# Fitting an antibody to a monooxygenase, one side chain at a time

On a helix of the antibiotic biosynthesis monooxygenase from Bacteroidota sits a lysine that offers a binder a charged tip, a greasy stem and an accessible backbone. This protein is our target, and the binder is an antibody Fv. Every structure and binding outcome here is a computational prediction, not a measurement.

Target sequence: MIVRLVKLRFRESEIPSFLNNFEKVKSDIRAFKGCLYLELLKDAEDPSIFFTHSHWESDEALQGYRNSDLFKGIWANTKPKFSGKPEAWSTNSLDKQV

Starting design: VH: QVQLQESGPGLVKPSETLSLTCTVSGFSLSDYGLHWVRQAPGKGLEWLGVIDDDGDIYYNTPFTSRLTISVDTSKNQFSLKLSSVTAADTAVYYCARSEGLDLDHWGQGTLVTVSS VL: EIVLTQSPDFQSVTPKEKVTITCRASQSVYYFLHWYQQKPDQSPKLLIKHVDDLESGIPSRFSGSGSGTDFTLTINSLEAEDAATYYCQQSKVEPSTFGQGTKLEIK

The two are predicted to dock like this:
Amino acid sequence: MIVRLVKLRFRESEIPSFLNNFEKVKSDIRAFKGCLYLELLKDAEDPSIFFTHSHWESDEALQGYRNSDLFKGIWANTKPKFSGKPEAWSTNSLDKQV
Amino acid sequence: QVQLQESGPGLVKPSETLSLTCTVSGFSLSDYGLHWVRQAPGKGLEWLGVIDDDGDIYYNTPFTSRLTISVDTSKNQFSLKLSSVTAADTAVYYCARSEGLDLDHWGQGTLVTVSS
Amino acid sequence: EIVLTQSPDFQSVTPKEKVTITCRASQSVYYFLHWYQQKPDQSPKLLIKHVDDLESGIPSRFSGSGSGTDFTLTINSLEAEDAATYYCQQSKVEPSTFGQGTKLEIK
């Protein structure tokens, strides 16, 4: 299982548009083959910073999503709204307390 | 303030090359997708191709062998060349830009007639 | 190629009435569906982007809805200036494609 974190920084005026677009597509992402979990996070202090937190069955499943028409379209629509370079991490859960 | 304007000859002979230029103002060419769309008289809209904000070029499949899209950032110009034209290429030609995937600004269009 | 089929092709309408135009895609286009208005001898004008996002400067009587393969443009109280041809466009895949158009005329 891959835990994927993507940090996004937006121009402030574009945040409402980003949130609206996420609402339209979040179910399609969550239903994508191999997606196990999806969450949108907002930084507690900087209102311009957001994270997507997702779980994928494998790296192959994640790359299948990232190469899809769905992801390419989401990215093309979201990329012009950034005020800083996005950062991403693919991690393995090492120790989990519930 | 965002403007796109097509220019070029209105009449082109069959088998020759149609050349059009889109001059832009009010935005940076490198920040947007730049599209060509045409409309034959009395017909609907036909997407021809794009140069995206990463500089990658995509053509509509029927035009892959005949269509060239290029950009000259020093002149704020974006160009179309369509070779080996026939009467079927008679249309109003539009340039348009996209932020993301929608075509948010369009030129006024220019009619190109292919006739002997 | 994704085919977009609009309905109706033509509609004669009365001012103040509610008008709906549909666009059906041959496969899911997710939310990558846009609507344009084209008046005679004018270039197309973006009305609605990504299904339901009203473009700046467009009157609130215009709205969009739908998802996947079935989409609707609605004009809630038609005005005479709304006589035009309307196009849907998908931007999910290259080549991008347009519907065949829906012409609205005033009775």

Numbering runs sequentially along each chain. Binder residues carry VH or VL, and all others are the target's.

The lysine is K24. Initially, VL loops cover it and a second helical stretch around D69 to N77, while VH reaches toward K79 and P80. Each variant adds one mutation to the template, the best design so far.

## 1. VL Y31N

Problem: VL Y31, in CDR-L1, lies against N21, K24 and V25 and hydrogen-bonds to N77. Will asparagine let the binder engage the target more strongly?

Solution: No, far less strongly, by prediction, and no reliable pose emerges. Asparagine is probably too short to cover the ring's patch and reach N77.

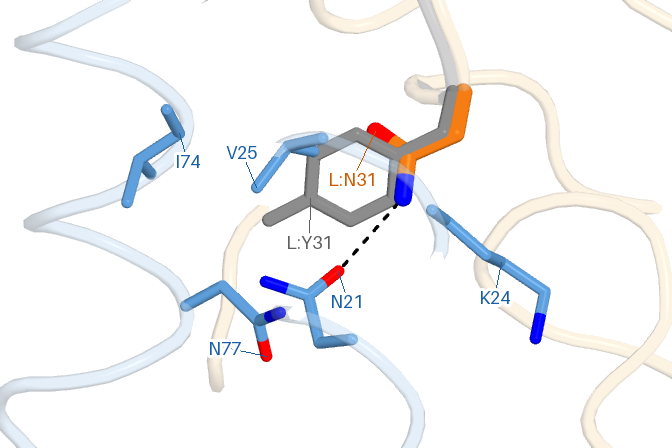
VL Y31N near N21, K24, V25, I74 and N77, with the old side chain gray, the new one orange and target residues blue. These views use one predicted model apiece and draw its polar contacts as dashes; only those that persist from model to model count as bonds in the text.

## 2. VL D53P

Problem: VL D53, in CDR-L2, forms a salt bridge with K24 and a hydrogen bond with N20. Does proline improve binding?

Solution: No, predicted binding is far worse, and the binder's placement becomes uncertain. Proline's side chain can make neither interaction, and it may also distort the loop.

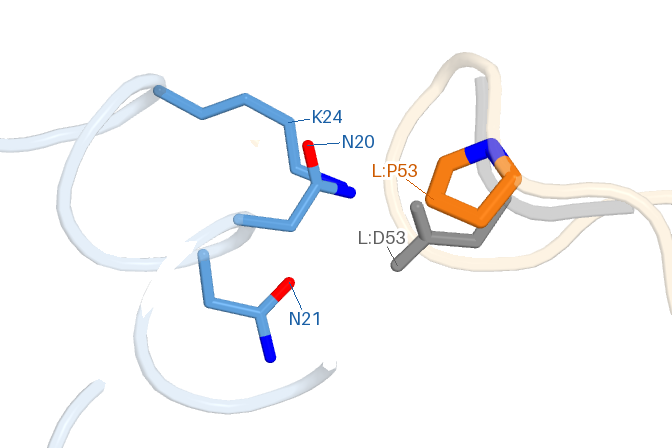
VL D53P, laid onto the template's pose, near N20, N21 and K24.

## 3. VH D102P

Problem: VH D102, in CDR-H3, has no consistent target contact. Up, down, or flat: how does proline affect binding?

Solution: Up, in the prediction, and this becomes the template. Proline makes no lasting contact either, so any explanation is indirect. It may stiffen the loop in a useful shape.

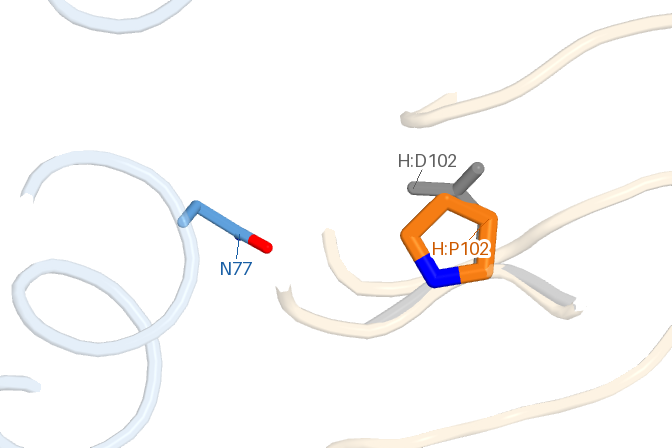
VH D102P, shown with N77.

## 4. VL S91A

Problem: VL S91, in CDR-L3, makes no regular contact with the target. Does alanine render the binder less effective?

Solution: No, it is predicted to be about equally effective, so the template keeps serine. Alanine also stays off the target. Elsewhere, VH E99 comes near the like-charged E14, at no evident net cost.

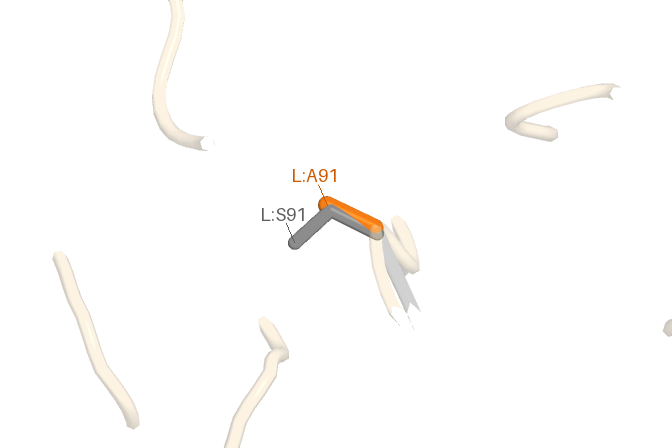
VL S91A, with no target residue close enough to draw.

## 5. VL D52W

Problem: In the template, VL D52 of CDR-L2 rests against K24, pairs with its charge and hydrogen-bonds to N20. Will tryptophan strengthen the grip?

Solution: No, the modelled grip is far weaker, with no dependable binding position. Losing the charge and adding a bulky ring could both contribute.

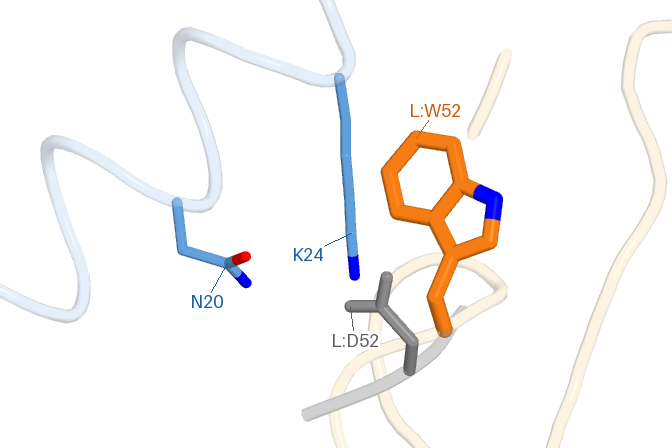
VL D52W beside N20 and K24.

## 6. VL H50Q

Problem: VL H50, in CDR-L2, makes a backbone hydrogen bond with K24, and both touches and hydrogen-bonds to N77. Does glutamine improve binding?

Solution: No, it makes computed binding far worse and leaves the pose in doubt. Glutamine can hydrogen-bond too, but a flexible chain may not span the two helices as neatly as a rigid ring.

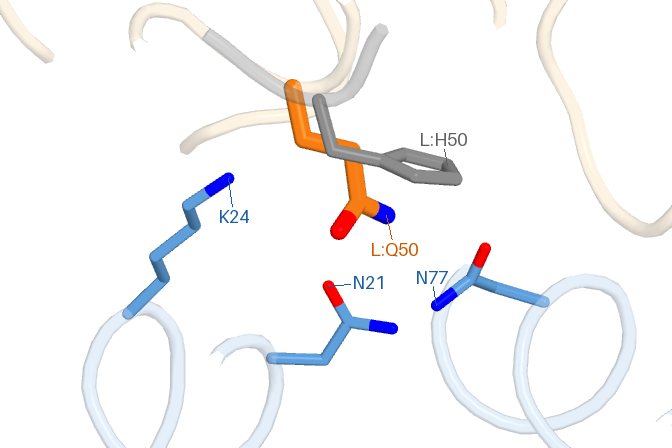
VL H50Q among N21, K24 and N77.

## 7. VL D53N

Problem: VL D53 bonds with N20 and pairs with K24. Up, down, or flat: what does asparagine do to binding?

Solution: Sharply down, says the prediction, which finds no convincing pose. Asparagine keeps aspartate's size but is neutral, like proline, suggesting that the negative charge matters here.

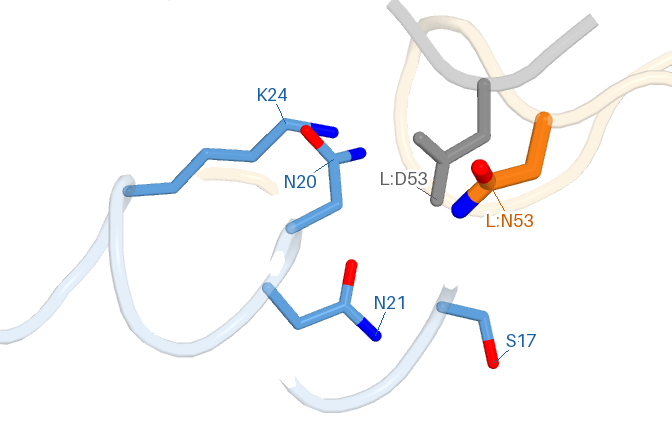
VL D53N with S17, N20, N21 and K24.

## 8. VL Y31F

Problem: VL Y31 covers N21, K24 and V25 while bonding to N77. Does phenylalanine render the binder less effective?

Solution: Yes, far less effective as modelled, with no trustworthy placement. Only the hydroxyl is gone, which points to the N77 hydrogen bond as an important part of tyrosine's role.

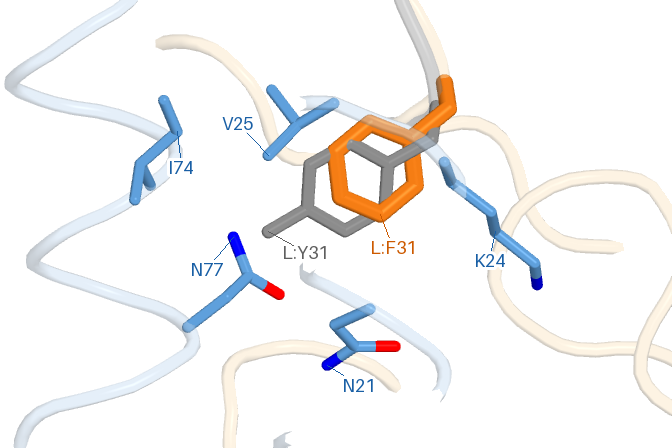
VL Y31F near N21, K24, V25, I74 and N77.

## 9. VH G100H

Problem: VH G100, in CDR-H3, only grazes A76, N77 and P80. Will histidine let the binder engage more strongly?

Solution: No, predicted engagement is far weaker, and the binder cannot be placed with confidence. There may be no room for a ring, or the loop may need glycine's backbone freedom.

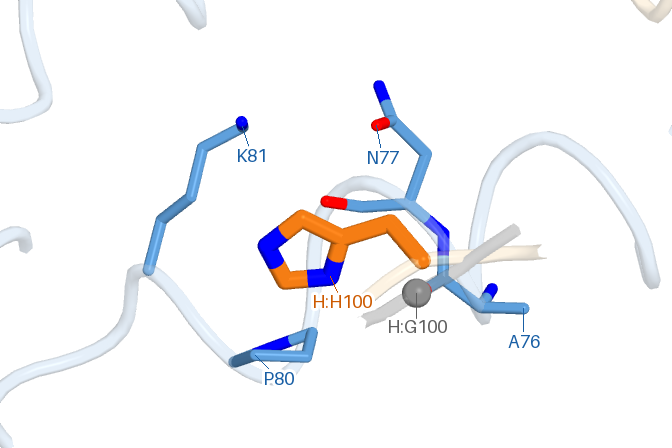
VH G100H near A76, N77, P80 and K81.

## 10. VL Y31Q

Problem: VL Y31 links the N21, K24 and V25 patch to N77. Does glutamine improve binding?

Solution: No, binding is expected to be far worse, and the pose is unresolved. Together with asparagine and phenylalanine, this suggests that the position needs both a ring and a polar tip.

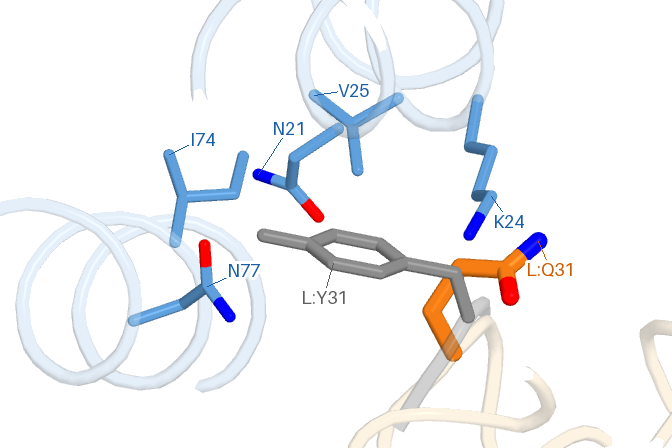
VL Y31Q among N21, K24, V25, I74 and N77.

## 11. VL V93R

Problem: VL V93, in CDR-L3, sits against D69. Up, down, or flat: how does arginine affect binding?

Solution: Predicted binding goes up, and the mutation joins VH D102P in the template. Arginine forms a salt bridge with D69, which likely suits that acid better than valine's nonpolar surface does.

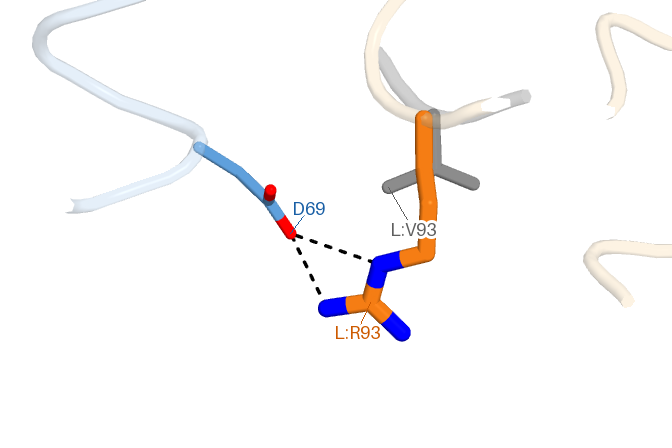
VL V93R beside D69.

## 12. VL K92Q

Problem: The neighbouring VL K92 also leans on D69. Does glutamine render the binder less effective?

Solution: Yes, far less effective in the prediction. Glutamine still touches D69, but VH E99 loses its packing with P80, and VL D52 its packing with K24. Lysine's charge may help position the binder near D69 even without a salt bridge.

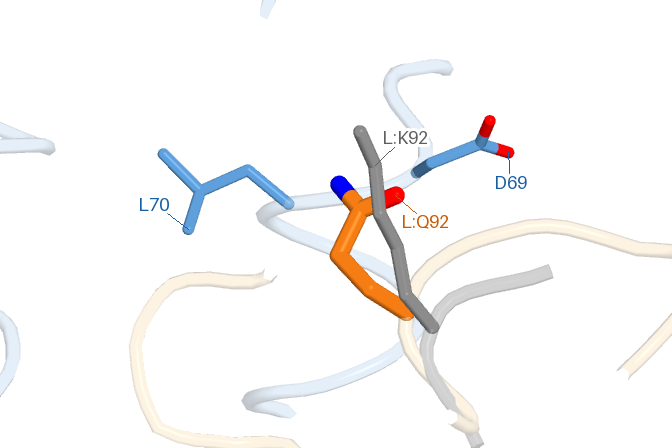
VL K92Q near D69 and L70.

## 13. VL P95S

Problem: VL P95, in CDR-L3, has no sustained target contact. Will serine let the binder engage more strongly?

Solution: No, less strongly, as computed. Serine stays off the target too. VH L101 gains packing with N77 and VL R93 with D69, but VL Y31 loses its N77 hydrogen bond and VL D52 its K24 packing. Proline may brace the loop and so help align the interface.

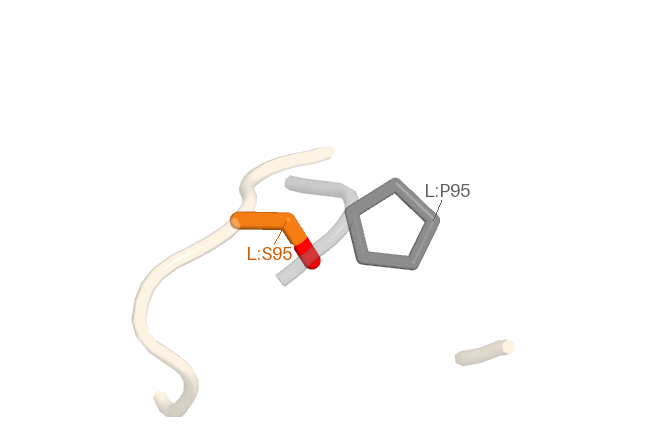
VL P95S, with no target residue near enough to show.

## 14. VL L33F

Problem: VL L33, in CDR-L1, has no persistent contact with the target. Does phenylalanine improve binding?

Solution: Yes, in the prediction, and the template takes it up. The ring does not engage the target itself, but VH L101 gains packing and a backbone hydrogen bond with N77. VL R93 also settles against D69, while VL D52 loses its K24 packing. The larger side chain may adjust the loops from within.

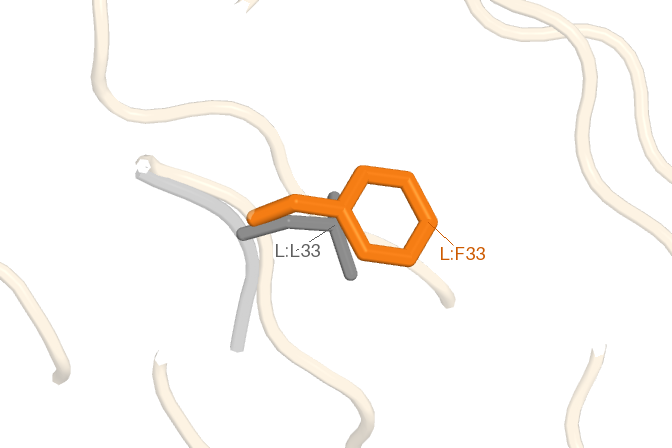
VL L33F, with no target residue within drawing range.

## 15. VL F32W

Problem: VL F32, in CDR-L1, nestles against L70, G73 and I74. Up, down, or flat: what does tryptophan do to binding?

Solution: Far down, as modelled. Tryptophan keeps G73 and I74 but trades L70 for V25, while VL Y31 loses N21, V25 and its N77 hydrogen bond. The bigger ring appears to crowd out its neighbour.

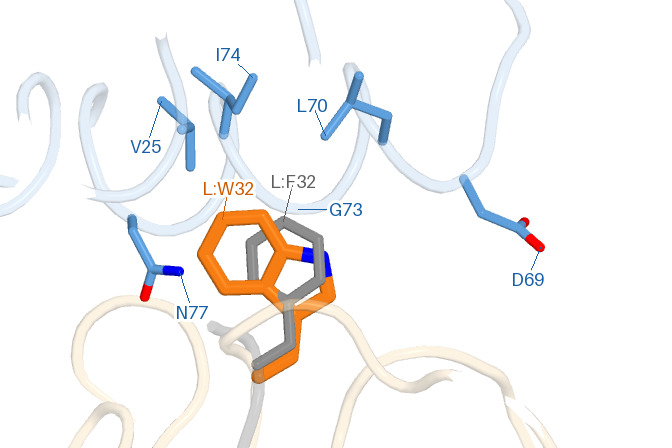
VL F32W among V25, D69, L70, G73, I74 and N77.

## 16. VH G100S

Problem: VH G100 lightly brushes A76, N77 and P80. Does serine render the binder less effective?

Solution: Yes, predicted binding falls, though less steeply than with histidine. Serine presses against N77, and the backbone hydrogen bond between VH L101 and N77 disappears. Even a small side chain seems to disturb the loop's close approach.

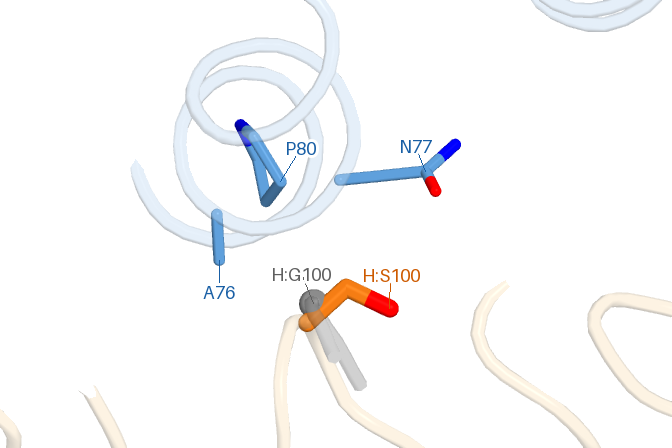
VH G100S near A76, N77 and P80.

## 17. VH L101Y

Problem: VH L101, in CDR-H3, lies across G73, A76 and N77, with a backbone hydrogen bond to N77. Will tyrosine let the binder engage more strongly?

Solution: No, far less strongly, by prediction. Tyrosine retains only A76, while VL Y31 loses its N77 hydrogen bond and VL R93 its D69 packing. The long, flat ring probably cannot sit as close to the helix as leucine does.

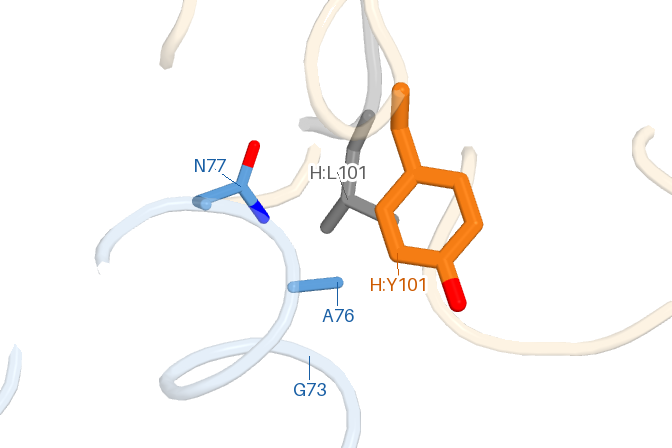
VH L101Y beside G73, A76 and N77.

## What this target wants

The best design carries VH D102P, VL V93R and VL L33F, and is predicted to bind far better than the start.

Final design: VH: QVQLQESGPGLVKPSETLSLTCTVSGFSLSDYGLHWVRQAPGKGLEWLGVIDDDGDIYYNTPFTSRLTISVDTSKNQFSLKLSSVTAADTAVYYCARSEGLPLDHWGQGTLVTVSS VL: EIVLTQSPDFQSVTPKEKVTITCRASQSVYYFFHWYQQKPDQSPKLLIKHVDDLESGIPSRFSGSGSGTDFTLTINSLEAEDAATYYCQQSKREPSTFGQGTKLEIK

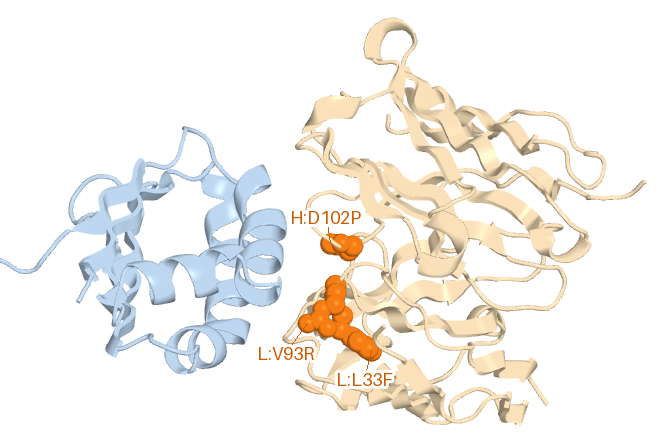
The final complex, with the target pale blue, the binder pale orange and the side chains that differ from the start as orange spheres.

The predictions favor complementary charges. Aspartates at VL 52 and VL 53 meet K24, while lysine at VL 92 and arginine at VL 93 face D69. VH D53 and VH D54 pair with K79, though no variant tests them.

Between the helices, they favor closely fitted rings: tyrosine at VL 31 and histidine at VL 50 to connect K24 with N77, and phenylalanine at VL 32 against L70, G73 and I74. In CDR-H3, glycine at VH 100 and leucine at VH 101 suit the close approach to N77. Behind the contacts, prolines at VH 102 and VL 95 and phenylalanine at VL 33 are preferred, probably because they shape the loops.

The changes to avoid, on these predictions, are neutralizing the charges facing K24 or D69, adding bulk at VL 32, VH 100 or VH 101, and giving up hydrogen bonds to N77.